# Reading the interface between a minibinder and a VOC family protein

The target was a bacterial VOC family protein: MLGGAQPVAFLAITDVERAKAFYGDVLGLRLISDDPFALVFDLAGVSLRLQKLREFLPHSFTSLGWQVDDATAVIVALRARGVEFERYGFIEQDADGLWTAPGGTRVAWFKDPDGNLLSLTQHAAG

The starting design was an 80-residue helical minibinder: SREENIALYQRLEELKELMKNADKEAKVEYMVQAYSTLTRLIERLRNGDDDDEDESEEFREDLKRKAKRLYREILRILRQ

The predicted pose of the binder on its target:
């Protein structure tokens, strides 16, 4: 039944203006609303609700990711806007922070200001 | 709190078990989680945010040592 329903995605934030700057100005998402409980951004047709909490402990897993056609170009653009990509040391990451999985998929990781882990994925050949 | 620090340690134990049967891509995802979990735990233990400082200091050093050892075990699984 839910396979045809419009989903809503949720993350937590602790500082509204900081989150607006990051998701709006840095990532380029369109702000839909700013209500007492959440900031809402348009995420390619899905509502992204950034819930307003006094404090929270972000999960250690990737909370949100983007599939992109050209990860290197996106990384360059995001770095120019102040984003630092994670470098882990336990995997081979190129100069842009991209790890190439078996099969050719390329992944890079970064965090929002509250420590929510985010990612870019470029799929191999197609 | 002390309970939050123990929970982070337990998460490392869970990640170790998950690593054992994972393919390479999943192993990397679990390792990213282990890295983040250890980093957070070490930062919390160094800052001394626990309410019971006398007992907490000894407990914090022991937990830090255990967590670093466990992380190295997880890393070994990734590199196999």
């Amino acid at each position: 039944m839910l396979g045809g329903a419009q989903p809503v995605a949720f993350l937590a934030i602790t500082d509204v203006e900081r989150a607006k700057a990051f998701y709006g100005d840095v990532l380029g998402l369109r702000l839909i609303s700013d209500d007492p409980f959440a900031l809402v951004f348009d995420l390619a047709g899905v509502s992204l609700r950034l819930q307003k909490l006094r404090e929270f402990l972000p999960h250690s897993f990737t909370s949100l990711g983007w599939q992109v056609d050209d990860a290197t170009a996106v990384i360059v653009a995001l770095r120019a806007r102040g984003v630092e990509f994670e470098r882990y040391g336990f995997i081979e990451q190129d100069a842009d922070g991209l790890w190439t999985a078996p099969g050719g998929t390329r992944v890079a990781w970064f965090k929002d200001p509250d420590g929510n882990l985010l990612s870019l994925t470029q799929h191999a050949a197609g | 709190s002390r309970e939050e620090n123990i929970a982070l340690y337990q998460r490392l134990e869970e990640l170790k078990e998950l690593m054992k049967n994972a393919d390479k891509e999943a192993k990397v995802e679990y390792m990213v989680q282990a890295y983040s979990t250890l980093t957070r735990l070490i930062e919390r233990l160094r800052n001394g945010d626990d309410d019971d400082e006398d007992e907490s200091e000894e407990f914090r050093e022991d937990l830090k040592r255990k967590a670093k050892r466990l992380y190295r075990e997880i890393l070994r699984i990734l590199r196999q």

The site combined target strand residues, including W99, A101, V107 and W109, with loops carrying L57 to F61, Y88 to I91, and P102. The binder laid its second helix across this surface, while its third helix reached target F90. All structures and effects on binding here were computed from predicted models of the interface, and none was measured. Each mutant was built on the best design so far, the incumbent, and compared with it.

## The second helix, from its middle to its ends

The predicted effect of swapping V to E at position 32 was much weaker binding. The valine had nestled against target Y88, F90 and W109, and the mutant could not be placed reliably on the target. Burying a carboxylate among aromatic rings probably cost too much, since it would shed water without gaining a countercharge.

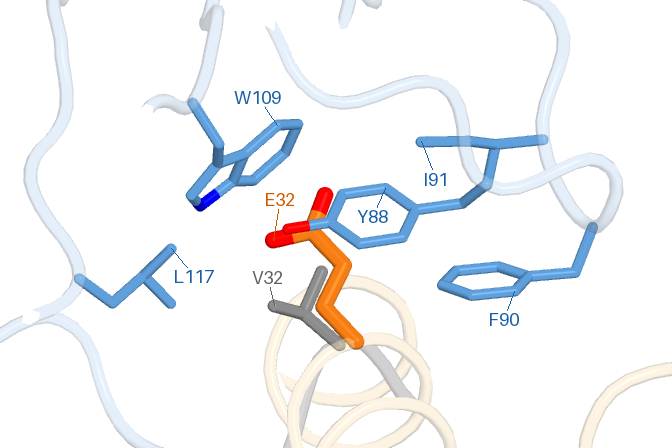
V to E at position 32, overlaid on the incumbent's pose, with the old side chain gray, the new one orange, and target residues including Y88, F90 and W109 blue. Here and below, any dashes link polar atoms that lie close in one sampled model; the description keeps to bonds found in a majority of the models.

Swapping M to W at position 31, Q to L at 33 and R to L at 40 greatly weakened predicted binding. The original residues had touched target F90, S60 and F61, and L57 and P58, respectively. No dependable pose emerged, although a leucine side chain could not have kept the arginine's hydrogen bond to the target's P58 backbone.

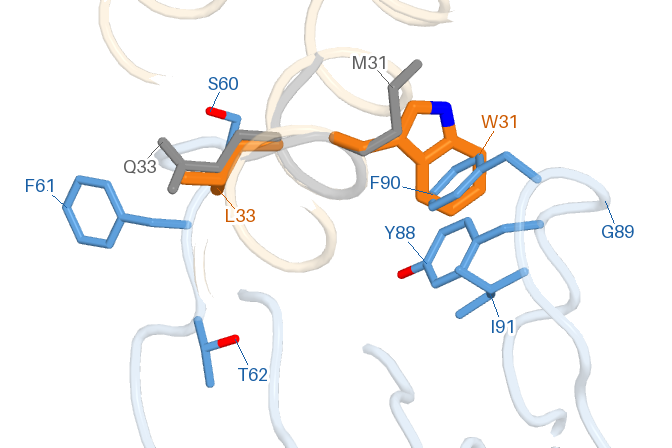
M to W at 31 and Q to L at 33, overlaid on the incumbent's pose near target S60, F61 and F90.

The mutant with E to V at position 25 and R to Q at 40 was predicted to bind better, and became the incumbent. Binder V25 kept the contact with target W99 and added P102. Binder Q40 no longer packed against target P58, but still bonded to its backbone and touched L57. A nonpolar residue plausibly suited the tryptophan and proline, though neither swap was tested alone.

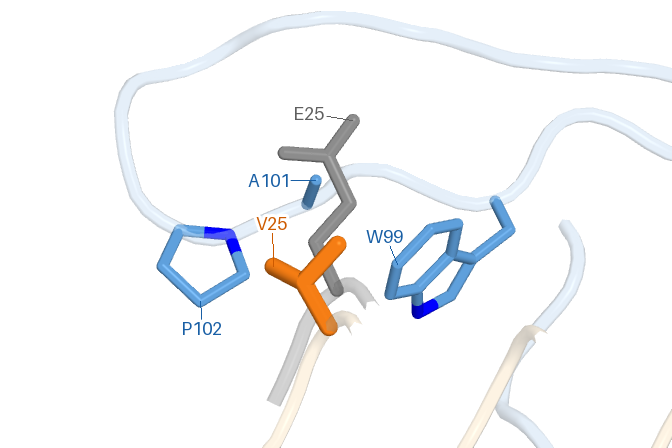
E to V at 25, beside target W99, A101 and P102.

When the binder took on L to I at position 8, V to F at 25 and Q to W at 33, the result was weaker predicted binding. Binder F25 reached target W99, A101 and V107, binder W33 stayed on target S60 and F61, and binder S36 gained a hydrogen bond to the S60 backbone. Position 8, however, lost its hold on target L57. That loss or the bulky tryptophan may have outweighed the gains.

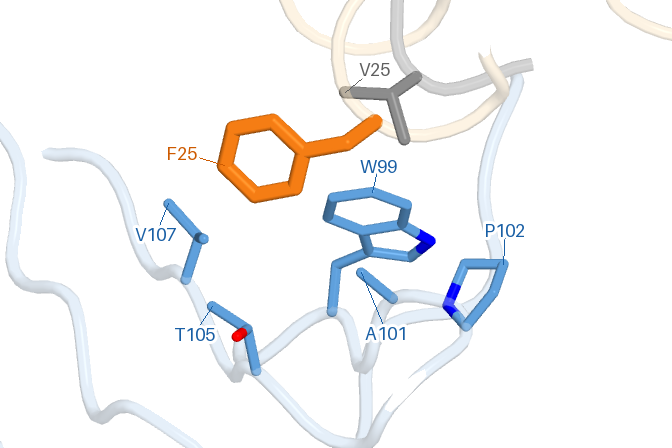
V to F at 25, among target W99, A101, P102 and V107.

## Along the target loop from L57 to F61

The computed effect of R to W at position 44 with D to N at 50 was unfavorable. The tryptophan rested on target L57, which the arginine had only grazed, while position 50 made no lasting contact in either form. Elsewhere, binder V28 gained target W109 and binder V25 lost target P102. This mixed exchange offered no clear explanation.

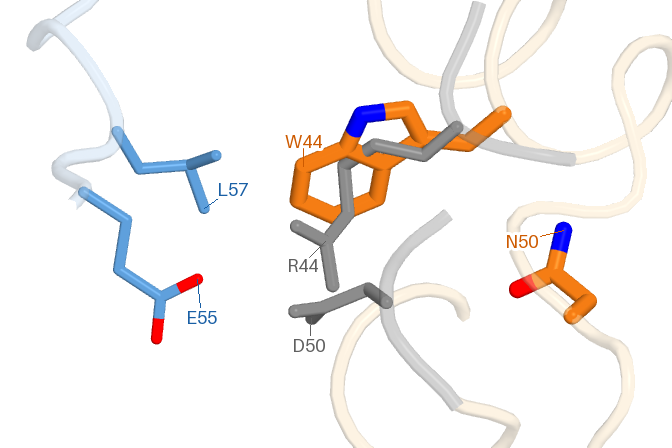
R to W at 44 and D to N at 50, with target E55 and L57.

Swapping Q to E at position 33 made the binder inferior to the incumbent in predicted binding. Both side chains lay against target S60 and F61. Binder T37 gained a backbone hydrogen bond to target S60, but binder V25 again left target P102. The added charge may have been poorly accommodated in this particular background.

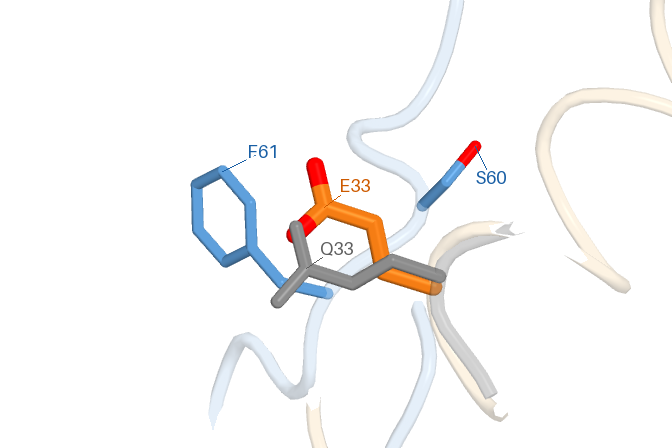
Q to E at 33, beside target S60 and F61.

The effect of M to I at position 31, Q to T at 33 and S to L at 36 was much weaker predicted binding. The old residues had met target F90, S60 and F61, and the mutant had no trustworthy placement. Leucine may have crowded target S60, and isoleucine and threonine, which branch near the backbone, may have strained the helix.

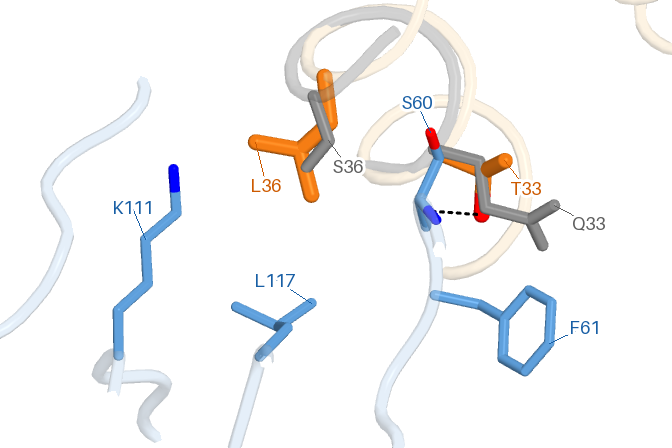
Q to T at 33 and S to L at 36, with target S60, F61, K111 and L117.

## Around target W99 and F90

Swapping V to A at position 28 and L to K at 75 sharply weakened modelled binding. The alanine retained target W99 but fell short of I91, and the lysine gave up a glancing contact with target F90. Binder V25 shifted from target P102 to T105, and binder Q40 left target L57. New hydrogen bonds from binder E29 to target T62 and W109 apparently could not repay the lost nonpolar packing.

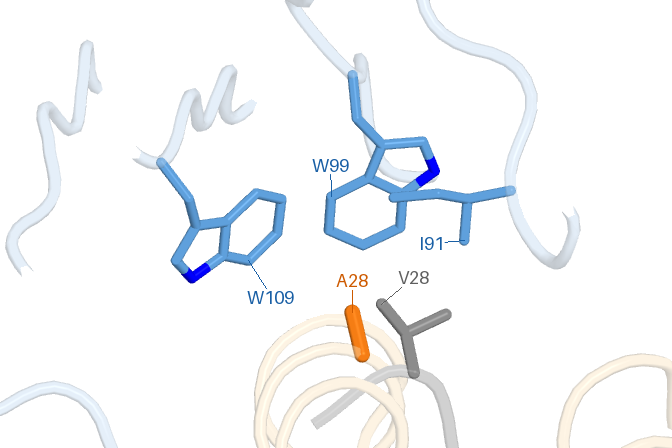
V to A at 28, with target I91, W99 and W109.

The mutant carrying V to I at position 25, Q to F at 33 and L to M at 75 was expected to bind far worse. Binder I25 kept target W99 and traded P102 for A101 and T105. The phenylalanine remained on target S60 and F61, and the methionine settled against target F90. The contacts looked richer and did not explain the decline.

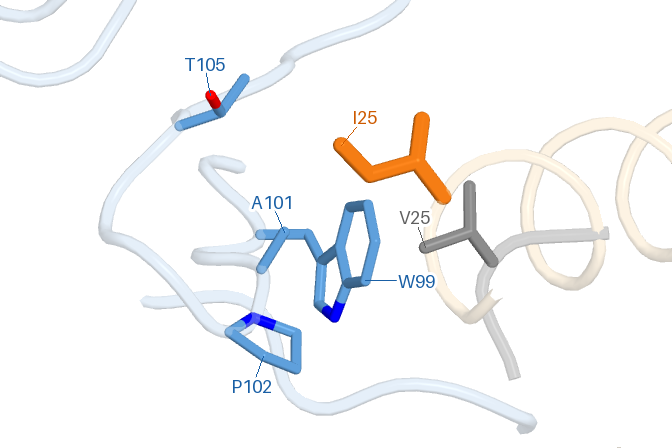
V to I at 25, with target W99, A101, P102 and T105.

With Y to I at position 35, L to D at 75 and L to I at 78, the predicted result was a large loss of binding. All three positions kept their partners, target Y88 and F90 for the first and F90 for the others, but binder V32 lost F90. Removing a ring and placing a charge nearby perhaps spoiled the nonpolar cradle around that target phenylalanine.

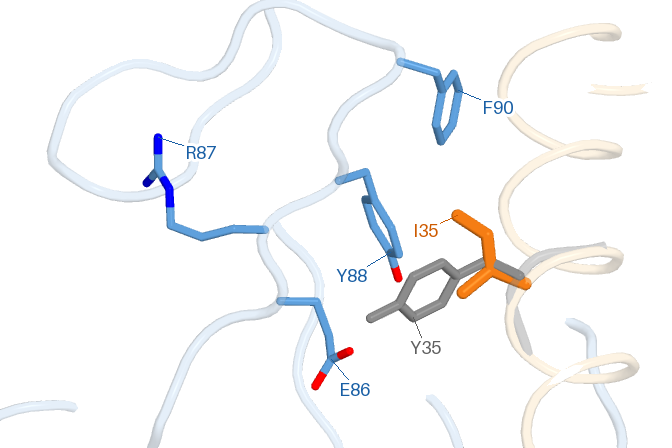
Y to I at 35, with target E86, R87, Y88 and F90.

## The helix center, facing target S60 and W109

The computed effect of Y to R at position 30 with Q to E at 33 was strongly unfavorable. Binder Q33 had touched target S60 and F61, whereas binder Y30 had no stable partner on the target. The mutant lacked a reliable pose. Since the glutamate alone had done less harm, the arginine probably contributed, perhaps by disturbing the binder's own fold.

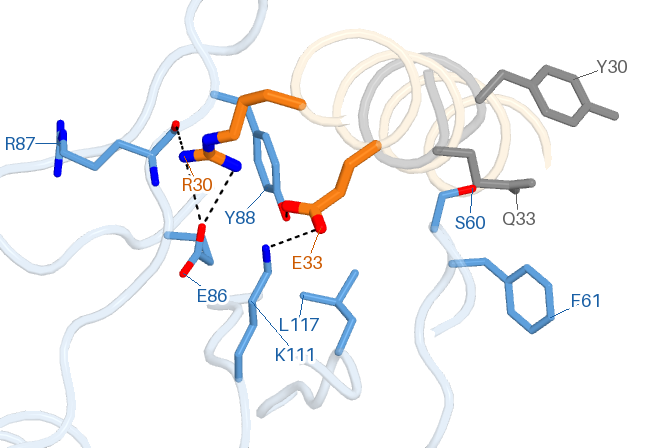
Q to E at 33 and Y to R at 30, with target S60, F61, R87 and Y88.

Swapping S to G at position 36 made the binder superior in predicted binding, and this mutant became the incumbent. The serine had pressed against target S60, which the glycine only brushed, and binder Q33 gained a backbone hydrogen bond to S60. Glycine usually destabilizes a helix, but removing the side chain may have let the target loop sit more comfortably.

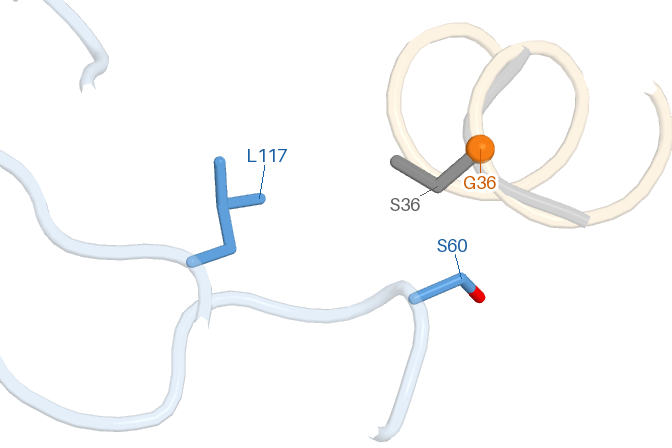
S to G at 36, with target S60 and L117.

The effect of E to F at position 29 with Q to E at 33 was that predicted binding became neither stronger nor weaker. Position 29, previously without a steady partner, reached target W109. Binder E33 kept target S60 and F61, while backbone hydrogen bonding to S60 moved from binder position 33 to G36 and T37. Gains and losses may have balanced.

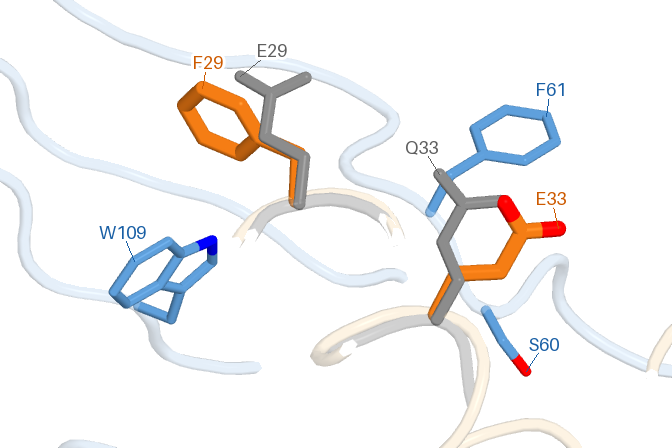
Q to E at 33 and E to F at 29, with target S60, F61 and W109.

Swapping Y to E at position 35, R to Y at 44 and L to F at 75 greatly weakened computed binding. The glutamate remained against target Y88 and F90, and the new phenylalanine also met F90, while binder positions 8 and 44 both lost touch with target L57. Charge against aromatic rings was a plausible culprit, though it was not isolated.

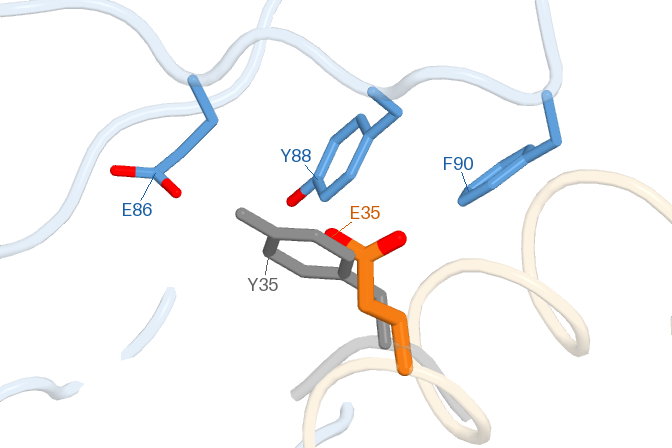
Y to E at 35, with target E86, Y88 and F90.

The mutant with only E to F at position 29 was predicted to bind about as well as the incumbent, and was not kept. Unlike the glutamate, the ring lay on target W99 and W109, but binder K24 lost target P102. The extra aromatic contact seemed to bring no net benefit.

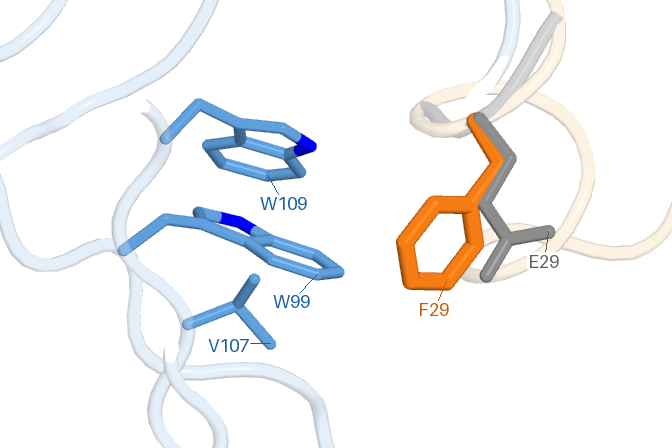
E to F at 29, with target W99, V107 and W109.

## Across the site, from target P102 to L57

When the binder took on V to M at position 25, T to N at 37 and Q to Y at 40, the modelled result was a severe loss of binding. The valine had skimmed target W99, A101 and P102, while the threonine and glutamine had hydrogen-bonded to target S60 and the P58 backbone. Disrupting those bonds may have mattered, but there was no credible pose to confirm it.

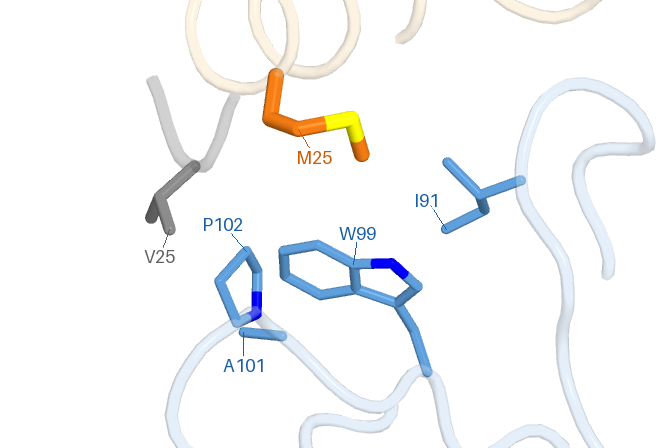
V to M at 25, overlaid on the incumbent's pose near target W99, A101 and P102.

Swapping V to S at position 32, Q to F at 33 and Y to Q at 71 had a strongly unfavorable predicted effect. Binder V32 had packed against target Y88, F90 and W109, binder Q33 had engaged target S60 and F61, and binder Y71 had grazed F90. The mutant's placement was uncertain. As with glutamate earlier, a polar residue at 32 probably suited the aromatic cluster poorly, though the other swaps could have contributed.

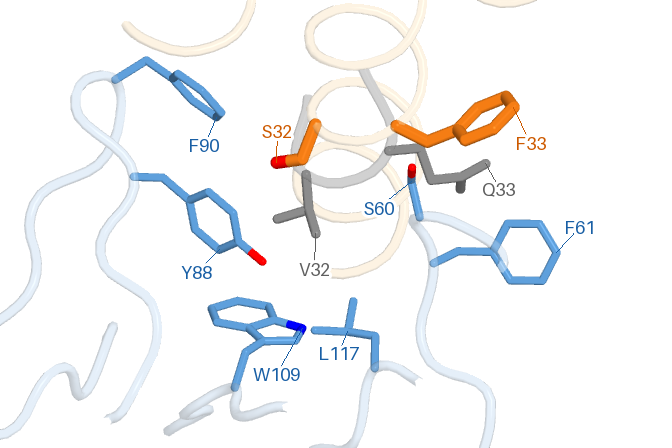
V to S at 32 and Q to F at 33, with target S60, F61, Y88, F90 and W109.

Swapping E to L at position 4, V to Y at 25 and Q to E at 33 made the binder superior to the incumbent in expected binding, and all three swaps were kept. Binder L4 made a new contact with target L57, and binder Y25 packed against target W99, A101 and V107, replacing the valine's light touches. Binder E33 stayed on target S60 and F61, with hydrogen bonds to S60 now coming from binder Q40 and the T37 backbone. Binder V28 also gained target W109. Fuller packing at both ends of the site may have helped, but no single swap could be credited.

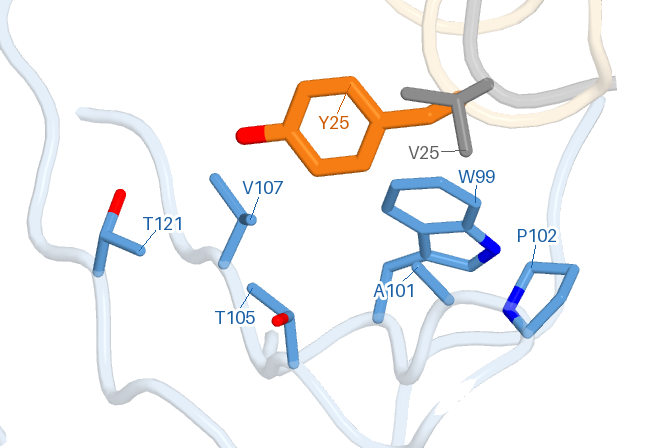
V to Y at 25, with target W99, A101, P102, V107 and T121.

## The interface as a whole

That mutant was the best overall, with far better predicted binding than the start. It carried E to L at position 4, E to Y at 25, Q to E at 33, S to G at 36 and R to Q at 40.

Its sequence was: SRELNIALYQRLEELKELMKNADKYAKVEYMVEAYGTLTQLIERLRNGDDDDEDESEEFREDLKRKAKRLYREILRILRQ

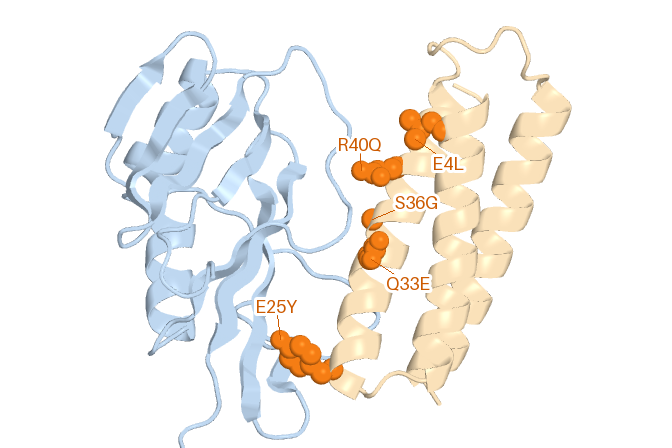
The final complex, with the target pale blue, the binder pale orange, and side chains that differ from the start as orange spheres.

The predictions favored a nonpolar center, with binder V28 and V32 against the target's Y88, F90, I91, W99 and W109 patch, and binder M31, Y35 and L78 around target F90. Every mutant that altered one of these positions fared far worse, although only position 32 was tested alone.

At the edges, the favored design placed leucines at binder positions 4 and 8 against target L57, and tyrosine at 25 over target W99, A101 and V107. Hydrophobic bulk at 25 was no guarantee, since phenylalanine, isoleucine and methionine all appeared in losing combinations. Near target P58 and S60, the predictions preferred room and hydrogen bonds, supplied by binder G36, T37 and Q40. Position 33 stayed polar, and glutamate's value there appeared to depend on the other swaps.

The predictions argued against charged or polar residues in the aromatic center and, less directly, against charge at binder position 75 or bulk at 33 and 36. They also gave no reliable reward for simply adding contacts.